Side-chain swaps in an antibody Fv against a DUF370 protein

The target, a DUF370 domain-containing protein from Alicyclobacillus: MFIHIGGDTMVSCKEVIGIFDINSANSPGTSEFLKRCEERLGVEVVEVGEIKSFIVTDRKLYYSPISSLTLKKRAEQFETGRLAEET

The starting Fv: VH: QVQLVQSGAEVKKPGSSVKVSCKASGGTLSRSYVHWVRQAPGQGLEWMGIIDTYKGSTYYNQRFKGRVTITADESTSTAYMELSSLRSEDTAVYYCARKSEELRFYYSINVWGQGTLVTVSS VL: DIVMTQTPLSLSVTPGQPASISCRSSQSLQFPAGGDLLHWYLQKPGQSPQLLIYEASNRLSGVPDRFSGSGSGTDFTLKISRVEAEDVGVYYCMQSKQLPATFGQGTKLEIK

Computed backbone of the complex, before any changes:
């Protein structure tokens, strides 16, 4: 039940609070929230490169070079497979 | 607090390689980003690449296309930059640099090594 | 790559007078949580570069308060309210938003 978010980093779907495009945090309110997350949770850049997305979890903030669209698709494929198993 | 101490000056022939070391003193390179920047005589600063010393992840300036390799050894608190297929235009001072704790953004640079002069003489 | 353009490339200033250096980027340097990822360095003769201003406007501890940074997005300015002899050297702006990190061409400050 893990999503690959770049480099060697896997994150449990259960821990993910949100997956966001890096440019979505340009508003003052979102920018301040992200700054507080960095200070309280700590930060991990999963792979050096152009950062395209950030992933908020209950333990850590991640910056990833993988687009938020791709990461959301990975999360949706997992949810779809899990629902199919429950049927 | 952390100081970066680089290896000494080198004179190289075209076509050879150079490997410059950068050792942390008064701290460690653990879980840090180390940048390499060069400066040709009388010229500006040119960023070469970066390593995440924890994950081993690297990113290189494409201007060097496969000629630069950056590595780190956490056990010795030392980063290395190797530049291959040297040309006369590679004559420069090579700096290592890293973020200090005062800066919070991970690609920031605050602490610089003393520089290593590499002379490529044809 | 993000291109950084500094003006002027050379500046000659009478001691005690103000100085101003401009840096423009080819793309916005705004980054979430970090503000504008534009930094100013001074390289004194024979020395390694030293950081003065980080994230456009934050003065590094130990840097004299006569140095100030301003600007946002693509246009940034470093100001020295009263130039002193120890301020001579080459000033660089650098962006850290996108890899490769890139520097301006440098501005050489001299005393008249």
């Amino acid at each position: 039940m893990f999503i690959h978010i770049g480099g060697d980093t896997m994150v449990s779907c259960k821990e993910v609070i949100g997956i966001f495009d890096i440019n979505s945090a340009n508003s003052p309110g979102t920018s301040e929230f992200l700054k507080r997350c960095e200070e309280r949770l700590g930060v991990e850049v999963v792979e050096v490169g152009e950062i395209k997305s950030f992933i908020v979890t209950d333990r850590k903030l991640y910056y990833s070079p993988i687009s938020s669209l791709t990461l959301k698709k990975r999360a949706e494929q997992f949810e779809t497979g899990r629902l199919a198993e429950e049927t | 607090q952390v100081q970066l101490v680089q290896s000494g000056a080198e004179v190289k022939k075209p076509g050879s390689s150079v490997k410059v070391s950068c050792k942390a003193s008064g701290g460690t390179l653990s879980r840090s980003y180390v940048h390499w920047v060069r400066q040709a005589p009388g010229q500006g600063l040119e960023w070469m690449g970066i390593i995440d010393t924890y994950k081993g992840s690297t990113y290189y300036n494409q201007r060097f296309k496969g000629r630069v390799t950056i590595t780190a050894d956490e056990s010795t608190s030392t980063a290395y930059m190797e530049l291959s297929s040297l040309r006369s235009e590679d004559t420069a001072v090579y700096y290592c640099a890293r973020k200090s704790e005062e800066l919070r953004f991970y690609y920031s640079i605050n602490v610089w090594g003393q520089g290593t002069l590499v002379t490529v003489s044809s | 790559d993000i291109v950084m353009t500094q003006t002027p490339l050379s500046l000659s200033v009478t001691p005690g007078q103000p100085a101003s250096i401009s840096c423009r980027s080819s793309q916005s340097l705004q980054f979430p949580a970090g503000g504008d990822l534009l930094h100013w360095y001074l390289q004194k003769p024979g020395q390694s570069p030293q950081l003065l201003i980080y994230e456009a406007s934050n003065r590094l501890s130990g840097v004299p308060d006569r140095f100030s940074g301003s600007g946002s997005g693509t246009d940034f300015t470093l100001k020295i309210s009263r130039v002193e002899a120890e301020d001579v050297g080459v000033y660089y702006c650098m962006q850290s938003k996108q890899l490769p990190a890139t520097f301006g061409q440098g501005t050489k400050l001299e005393i008249k």

Antibody residues carry H: for the heavy chain or L: for the light chain, and are numbered sequentially along each. Residues without a prefix belong to the target. All structures and binding effects here are computed, and none has been tested experimentally.

The site includes a strand and loop running from Glu44 to Ile51, the strand residue Tyr63, and helical residues from Ile22 to Glu38. In the starting model, H:Tyr33, H:Ile50, H:Tyr59 and L:Leu99 gather around Val48, while CDR-L1 lies against Ile22, Ala25 and Leu34. Salt bridges join H:Lys55 to Glu44 and H:Arg104 to Glu38.

1. With L:P32L and L:G35P in CDR-L1, computed binding goes down relative to the start. L:Pro32 originally rests on Ile22 and Ala25, while L:Gly35 has no lasting target contact. The candidate yields no reliable pose, so its contacts cannot be read. Removing one proline and adding another may reshape the loop. The start remains the running best.

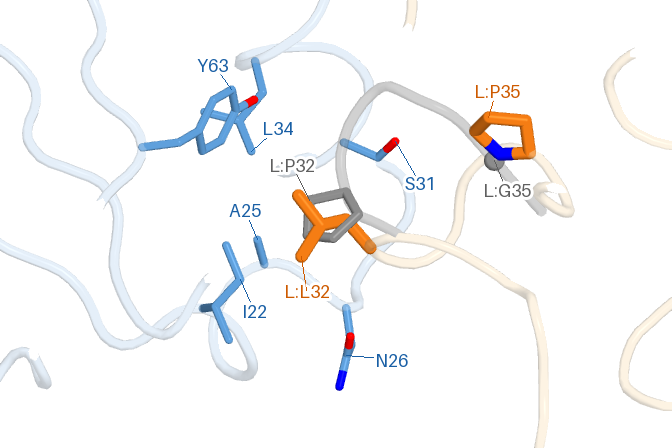
L:P32L and L:G35P near Ile22, Ala25 and Leu34, with old side chains gray, new ones orange and target residues blue. Dashes in these pictures mark polar contacts in a single prediction; the discussion ignores those that don't recur across predictions.

2. H:Y106F, in CDR-H3, is predicted to be beneficial. Both rings lie against Val43, Val45 and Tyr63, so this largely nonpolar patch probably prefers a ring without a hydroxyl to bury. Hydrogen bonds also shift elsewhere: H:Lys55 gains them to the Val45 and Val46 backbone, while H:Ser57 loses its bond to Val48. The swap is kept.

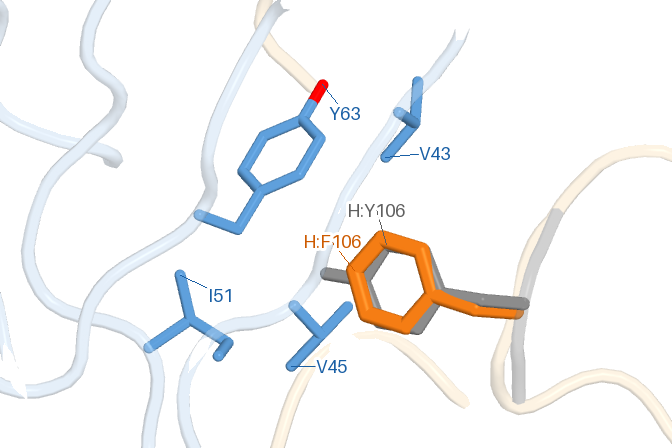
H:Y106F beside Val43, Val45, Ile51 and Tyr63.

3. Adding H:Y33F and L:Q30F makes the modelled interaction stronger. In CDR-H1, H:Phe33 keeps the tyrosine's contact with Val48 and also reaches Val45. In CDR-L1, L:Phe30 leans on Asn26, where glutamine had no steady partner. Either gain in packing could be responsible, and both swaps enter the running best.

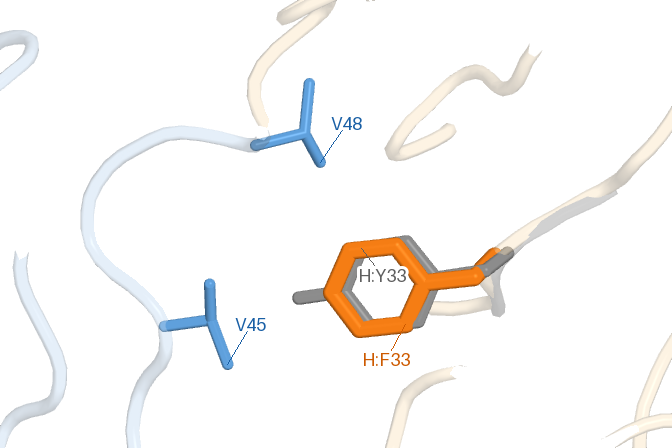
H:Y33F next to Val45 and Val48.

4. H:Y59I, in CDR-H2, is predicted to be deleterious. Tyrosine covers Val48 and Gly49, whereas isoleucine reaches only Val48. The H:Ser57 hydrogen bond to the Val48 backbone, restored in the previous candidate, disappears too. A broad ring seems to cover this loop better than a short, branched chain, and tyrosine stays.

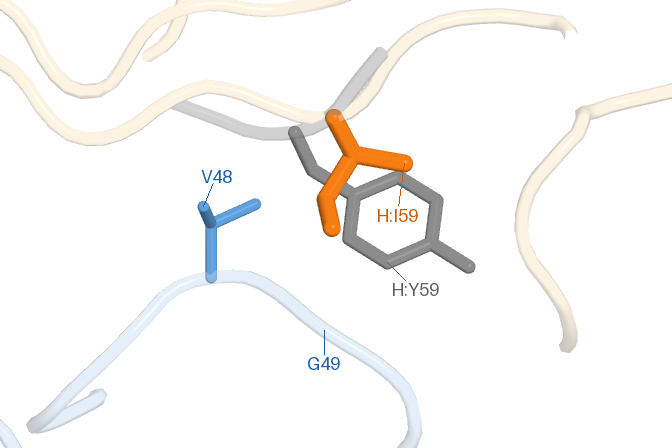
H:Y59I alongside Val48 and Gly49.

5. Pairing H:F33W with H:Y107F sends computed binding sharply down. In the running best, H:Phe33 touches Val45 and Val48, and H:Tyr107 in CDR-H3 hydrogen-bonds to the Gly49 backbone. The candidate cannot be placed with confidence. Tryptophan may crowd the valines, and phenylalanine lacks tyrosine's hydrogen-bonding hydroxyl, but the effects cannot be separated. Neither swap is kept.

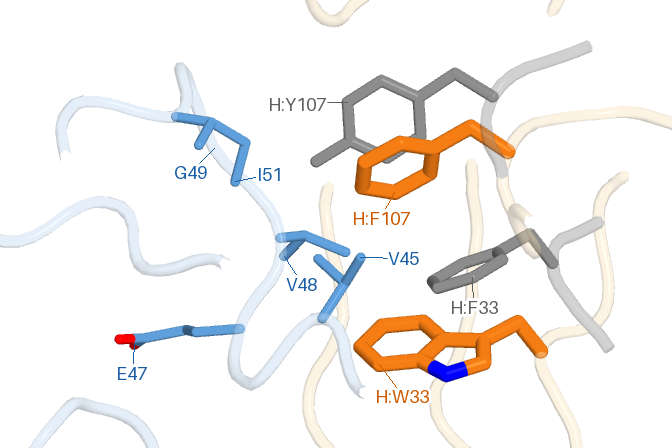
H:F33W and H:Y107F around Val45, Val48 and Gly49.

6. With L:L99N, in CDR-L3, the modelled interaction gets much weaker. Leucine sits against Gly49, and no dependable complex emerges with asparagine. Since the side chains are similar in size, a likely cause is the polar amide replacing nonpolar surface against the target loop. Leucine is retained.

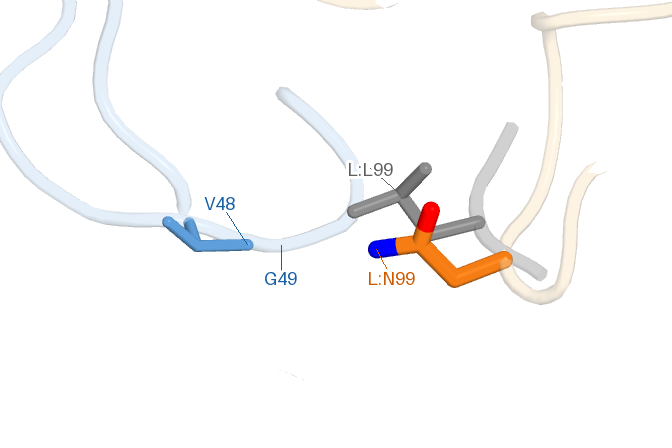
L:L99N near Val48 and Gly49.

7. Together, H:F106L and L:P32V are predicted to be deleterious. H:Leu106 keeps Val45 and Tyr63 but loses the ring's contact with Ile51. L:Val32 retains proline's partners, adds Asp21, Leu34 and Phe54, and hydrogen-bonds through its backbone to Ile22 and Ser31. Extra contacts need not mean improvement: losing the aromatic ring or proline's rigidity may cost more. The pair is dropped.

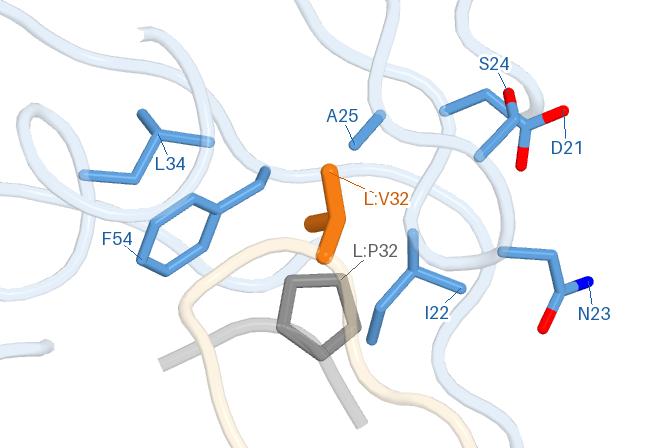
L:P32V among Asp21, Ile22, Ala25, Leu34 and Phe54.

8. H:Y107W alone takes computed binding far down. Tyrosine hydrogen-bonds to the Gly49 backbone, while the tryptophan candidate has no trustworthy pose. The bulkier indole probably cannot present a donor in the same place. A need for the hydroxyl would also fit candidate 5. Tyrosine stays.

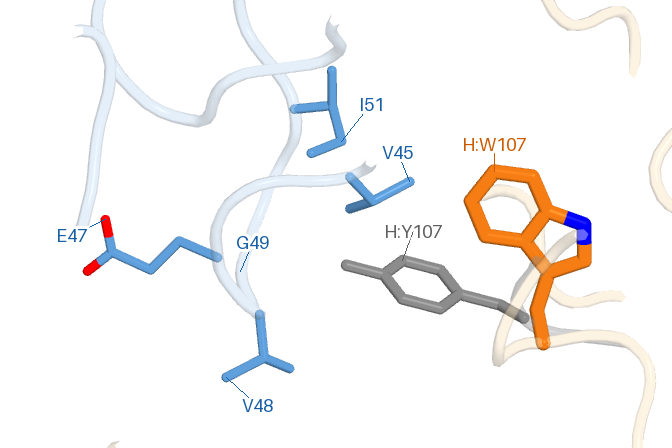
H:Y107W beside Val48, Gly49 and Ile51.

9. Combining L:F30K and L:P32L weakens the modelled interaction. Lysine gives up the ring's contact with Asn26. Leucine adds Leu34 and Tyr63 to proline's partners, but neighbouring L:Ala33 loses its Leu34 contact and its backbone hydrogen bond to Ser31. Lost packing or a displaced loop could explain the result, and the running best is unchanged.

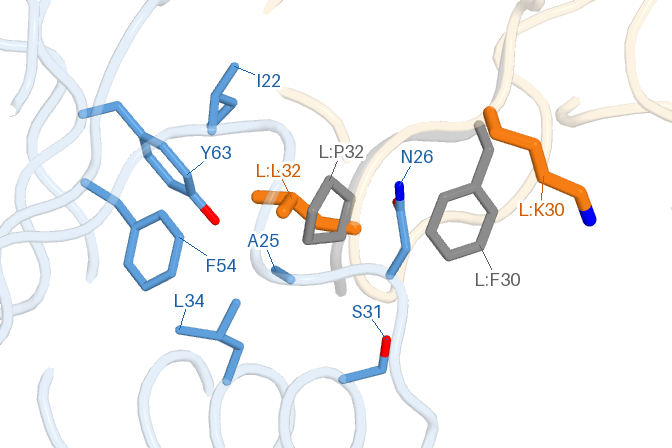
L:F30K and L:P32L near Ile22, Ala25, Asn26 and Leu34.

10. L:A33W is predicted to be neutral. Alanine touches Leu34 and Lys35 and bonds through its backbone to Ser31. Tryptophan instead lies against Glu38 and Tyr63, hydrogen-bonding to the latter, while L:Phe31 loses touch with Tyr63. The gains and losses appear to cancel, and alanine is retained.

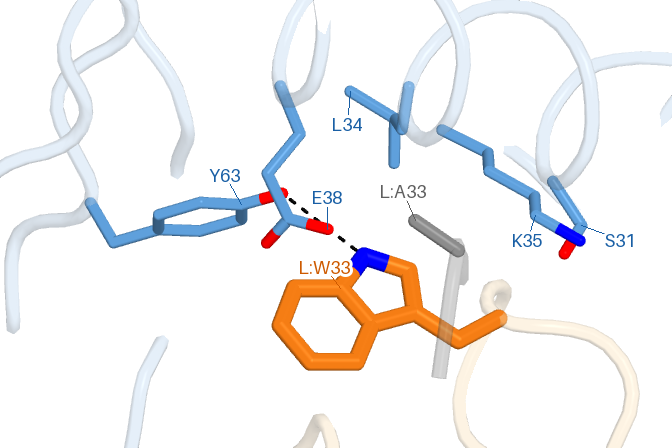
L:A33W with Ser31, Leu34, Lys35, Glu38 and Tyr63.

11. With L:F30V and L:L99I, computed binding falls steeply. The original residues contact Asn26 and Gly49 respectively, and the new arrangement is too uncertain to interpret. Alongside candidate 6, this suggests that leucine's shape matters as well as its nonpolar character, although losing the L:Phe30 ring could also be responsible. Both swaps are discarded.

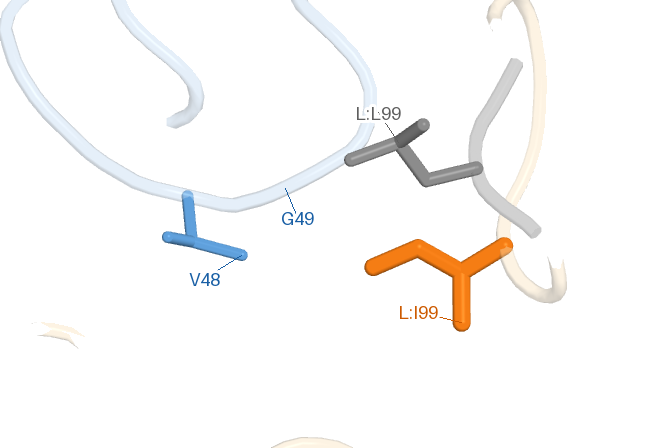
L:L99I next to Val48 and Gly49.

12. H:S57N and H:N110D leave computed binding about level. In CDR-H2, asparagine preserves serine's hydrogen bond to the Val48 backbone and adds contact with Glu47, so either small polar residue seems to serve. In CDR-H3, neither H:Asn110 nor H:Asp110 steadily engages the target. The pair is not carried forward.

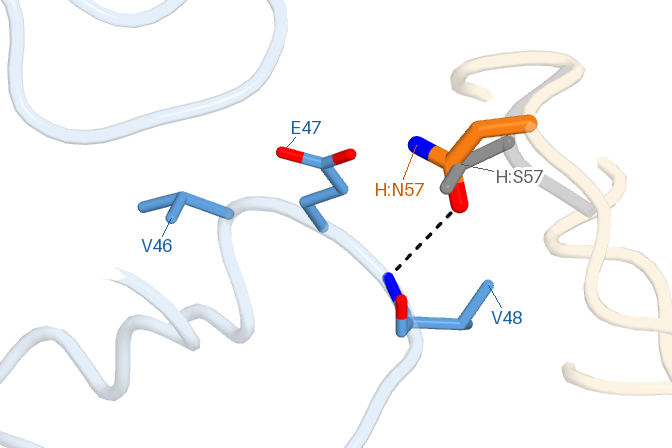
H:S57N along Val46, Glu47 and Val48.

13. After L:A33T, the modelled interaction is essentially unchanged. Threonine keeps Leu34 and Lys35 and adds hydrogen bonds to Glu38 and Tyr63, while the backbone bond to Ser31 passes to L:Pro32. The new bonds may only repay the cost of stripping water from polar groups. Alanine again stays.

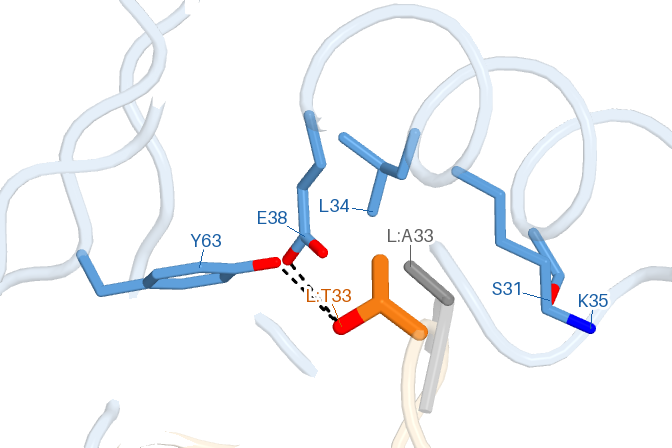
L:A33T near Leu34, Lys35, Glu38 and Tyr63.

14. H:F106Y with L:F31D is predicted to be strongly deleterious. Beforehand, both phenylalanines touch Ile51 and Tyr63, with H:Phe106 also on Val45 and L:Phe31 on Ile22. Afterwards, no convincing pose is found. The heavy-chain swap reverses the gain of candidate 2, and aspartate plausibly adds a larger penalty by bringing charge into a hydrophobic cluster. Neither is kept.

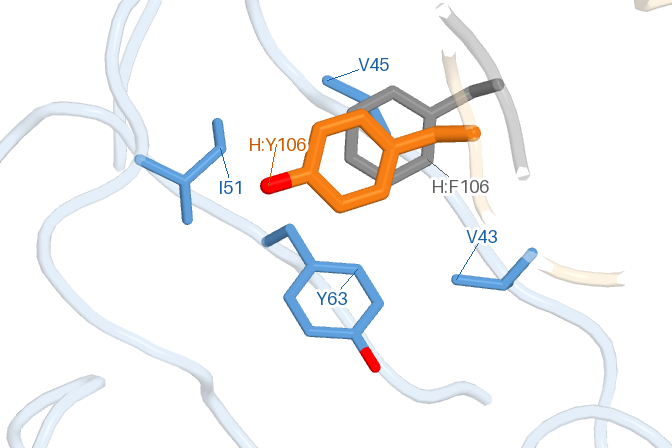
H:F106Y beside Val43, Val45, Ile51 and Tyr63.

15. With H:S108N and L:G34H, computed binding goes up. L:Gly34 has no steady partner, whereas histidine rests against Glu38 and hydrogen-bonds to it. L:Leu99 also regains contact with Val48. Neither H:Ser108 nor H:Asn108 holds a target contact, so histidine is the likelier contributor, though an indirect effect through CDR-H3 is possible. Both swaps join the running best.

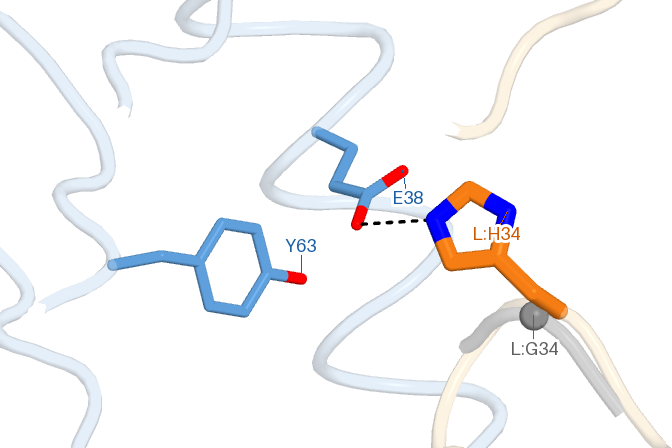
L:G34H next to Glu38 and Tyr63.

16. H:Y59L and L:P32G make the modelled interaction weaker. Like isoleucine earlier, H:Leu59 keeps Val48 but loses Gly49. L:Gly32 gives up proline's packing against Ile22 and Ala25 and takes over the Ser31 backbone bond from L:Ala33. L:Leu99 also leaves Val48 and Gly49. Thinner packing in either region could account for the decline, and both swaps are dropped.

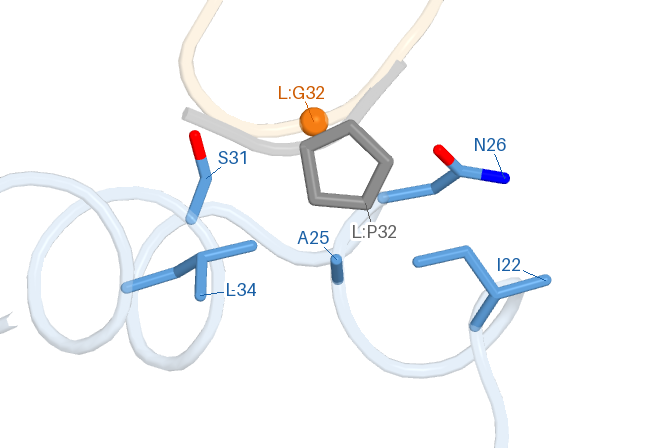
L:P32G near Ile22, Ala25 and Ser31.

The overall best is candidate 15, carrying H:Y33F, H:Y106F, H:S108N, L:Q30F and L:G34H. Its interface is modelled with confidence, and its predicted binding is far stronger than that of the start.

Its sequence: VH: QVQLVQSGAEVKKPGSSVKVSCKASGGTLSRSFVHWVRQAPGQGLEWMGIIDTYKGSTYYNQRFKGRVTITADESTSTAYMELSSLRSEDTAVYYCARKSEELRFFYNINVWGQGTLVTVSS VL: DIVMTQTPLSLSVTPGQPASISCRSSQSLFFPAHGDLLHWYLQKPGQSPQLLIYEASNRLSGVPDRFSGSGSGTDFTLKISRVEAEDVGVYYCMQSKQLPATFGQGTKLEIK

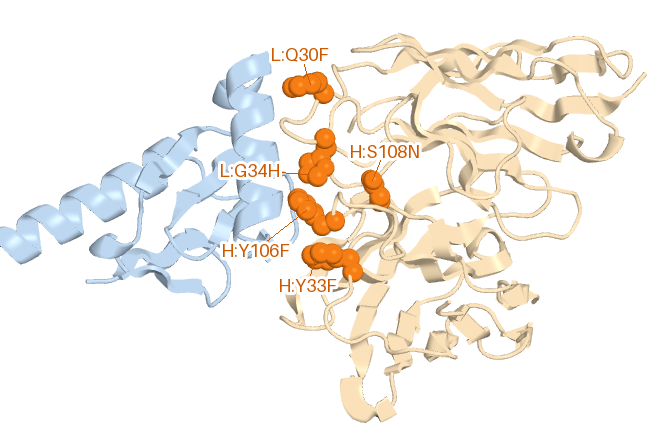
The final complex, with the target pale blue, the Fv pale orange and side chains that differ from the start as orange spheres.

The predictions favor nonpolar cover over the target's hydrophobic residues: H:Phe106 and L:Phe31 around Ile51 and Tyr63, and H:Phe33, H:Ile50, H:Tyr59 and L:Leu99 around Val48. They favor hydrogen-bond partners for the exposed loop backbone, especially H:Tyr107 at Gly49, with a small polar residue such as H:Ser57 at Val48. The best model also meets Glu44 with H:Lys55, Glu38 with H:Arg104 and L:His34, and Asn26 with L:Phe30, although those light-chain swaps are never tested alone.

L:Ala33 tolerates larger residues without predicted gain. The models argue against a polar replacement for L:Leu99, a bulkier ring for H:Tyr107 and an aliphatic chain for H:Tyr59. With less certainty, because the evidence comes from paired swaps, they also discourage putting charge in place of L:Phe31 or replacing L:Pro32.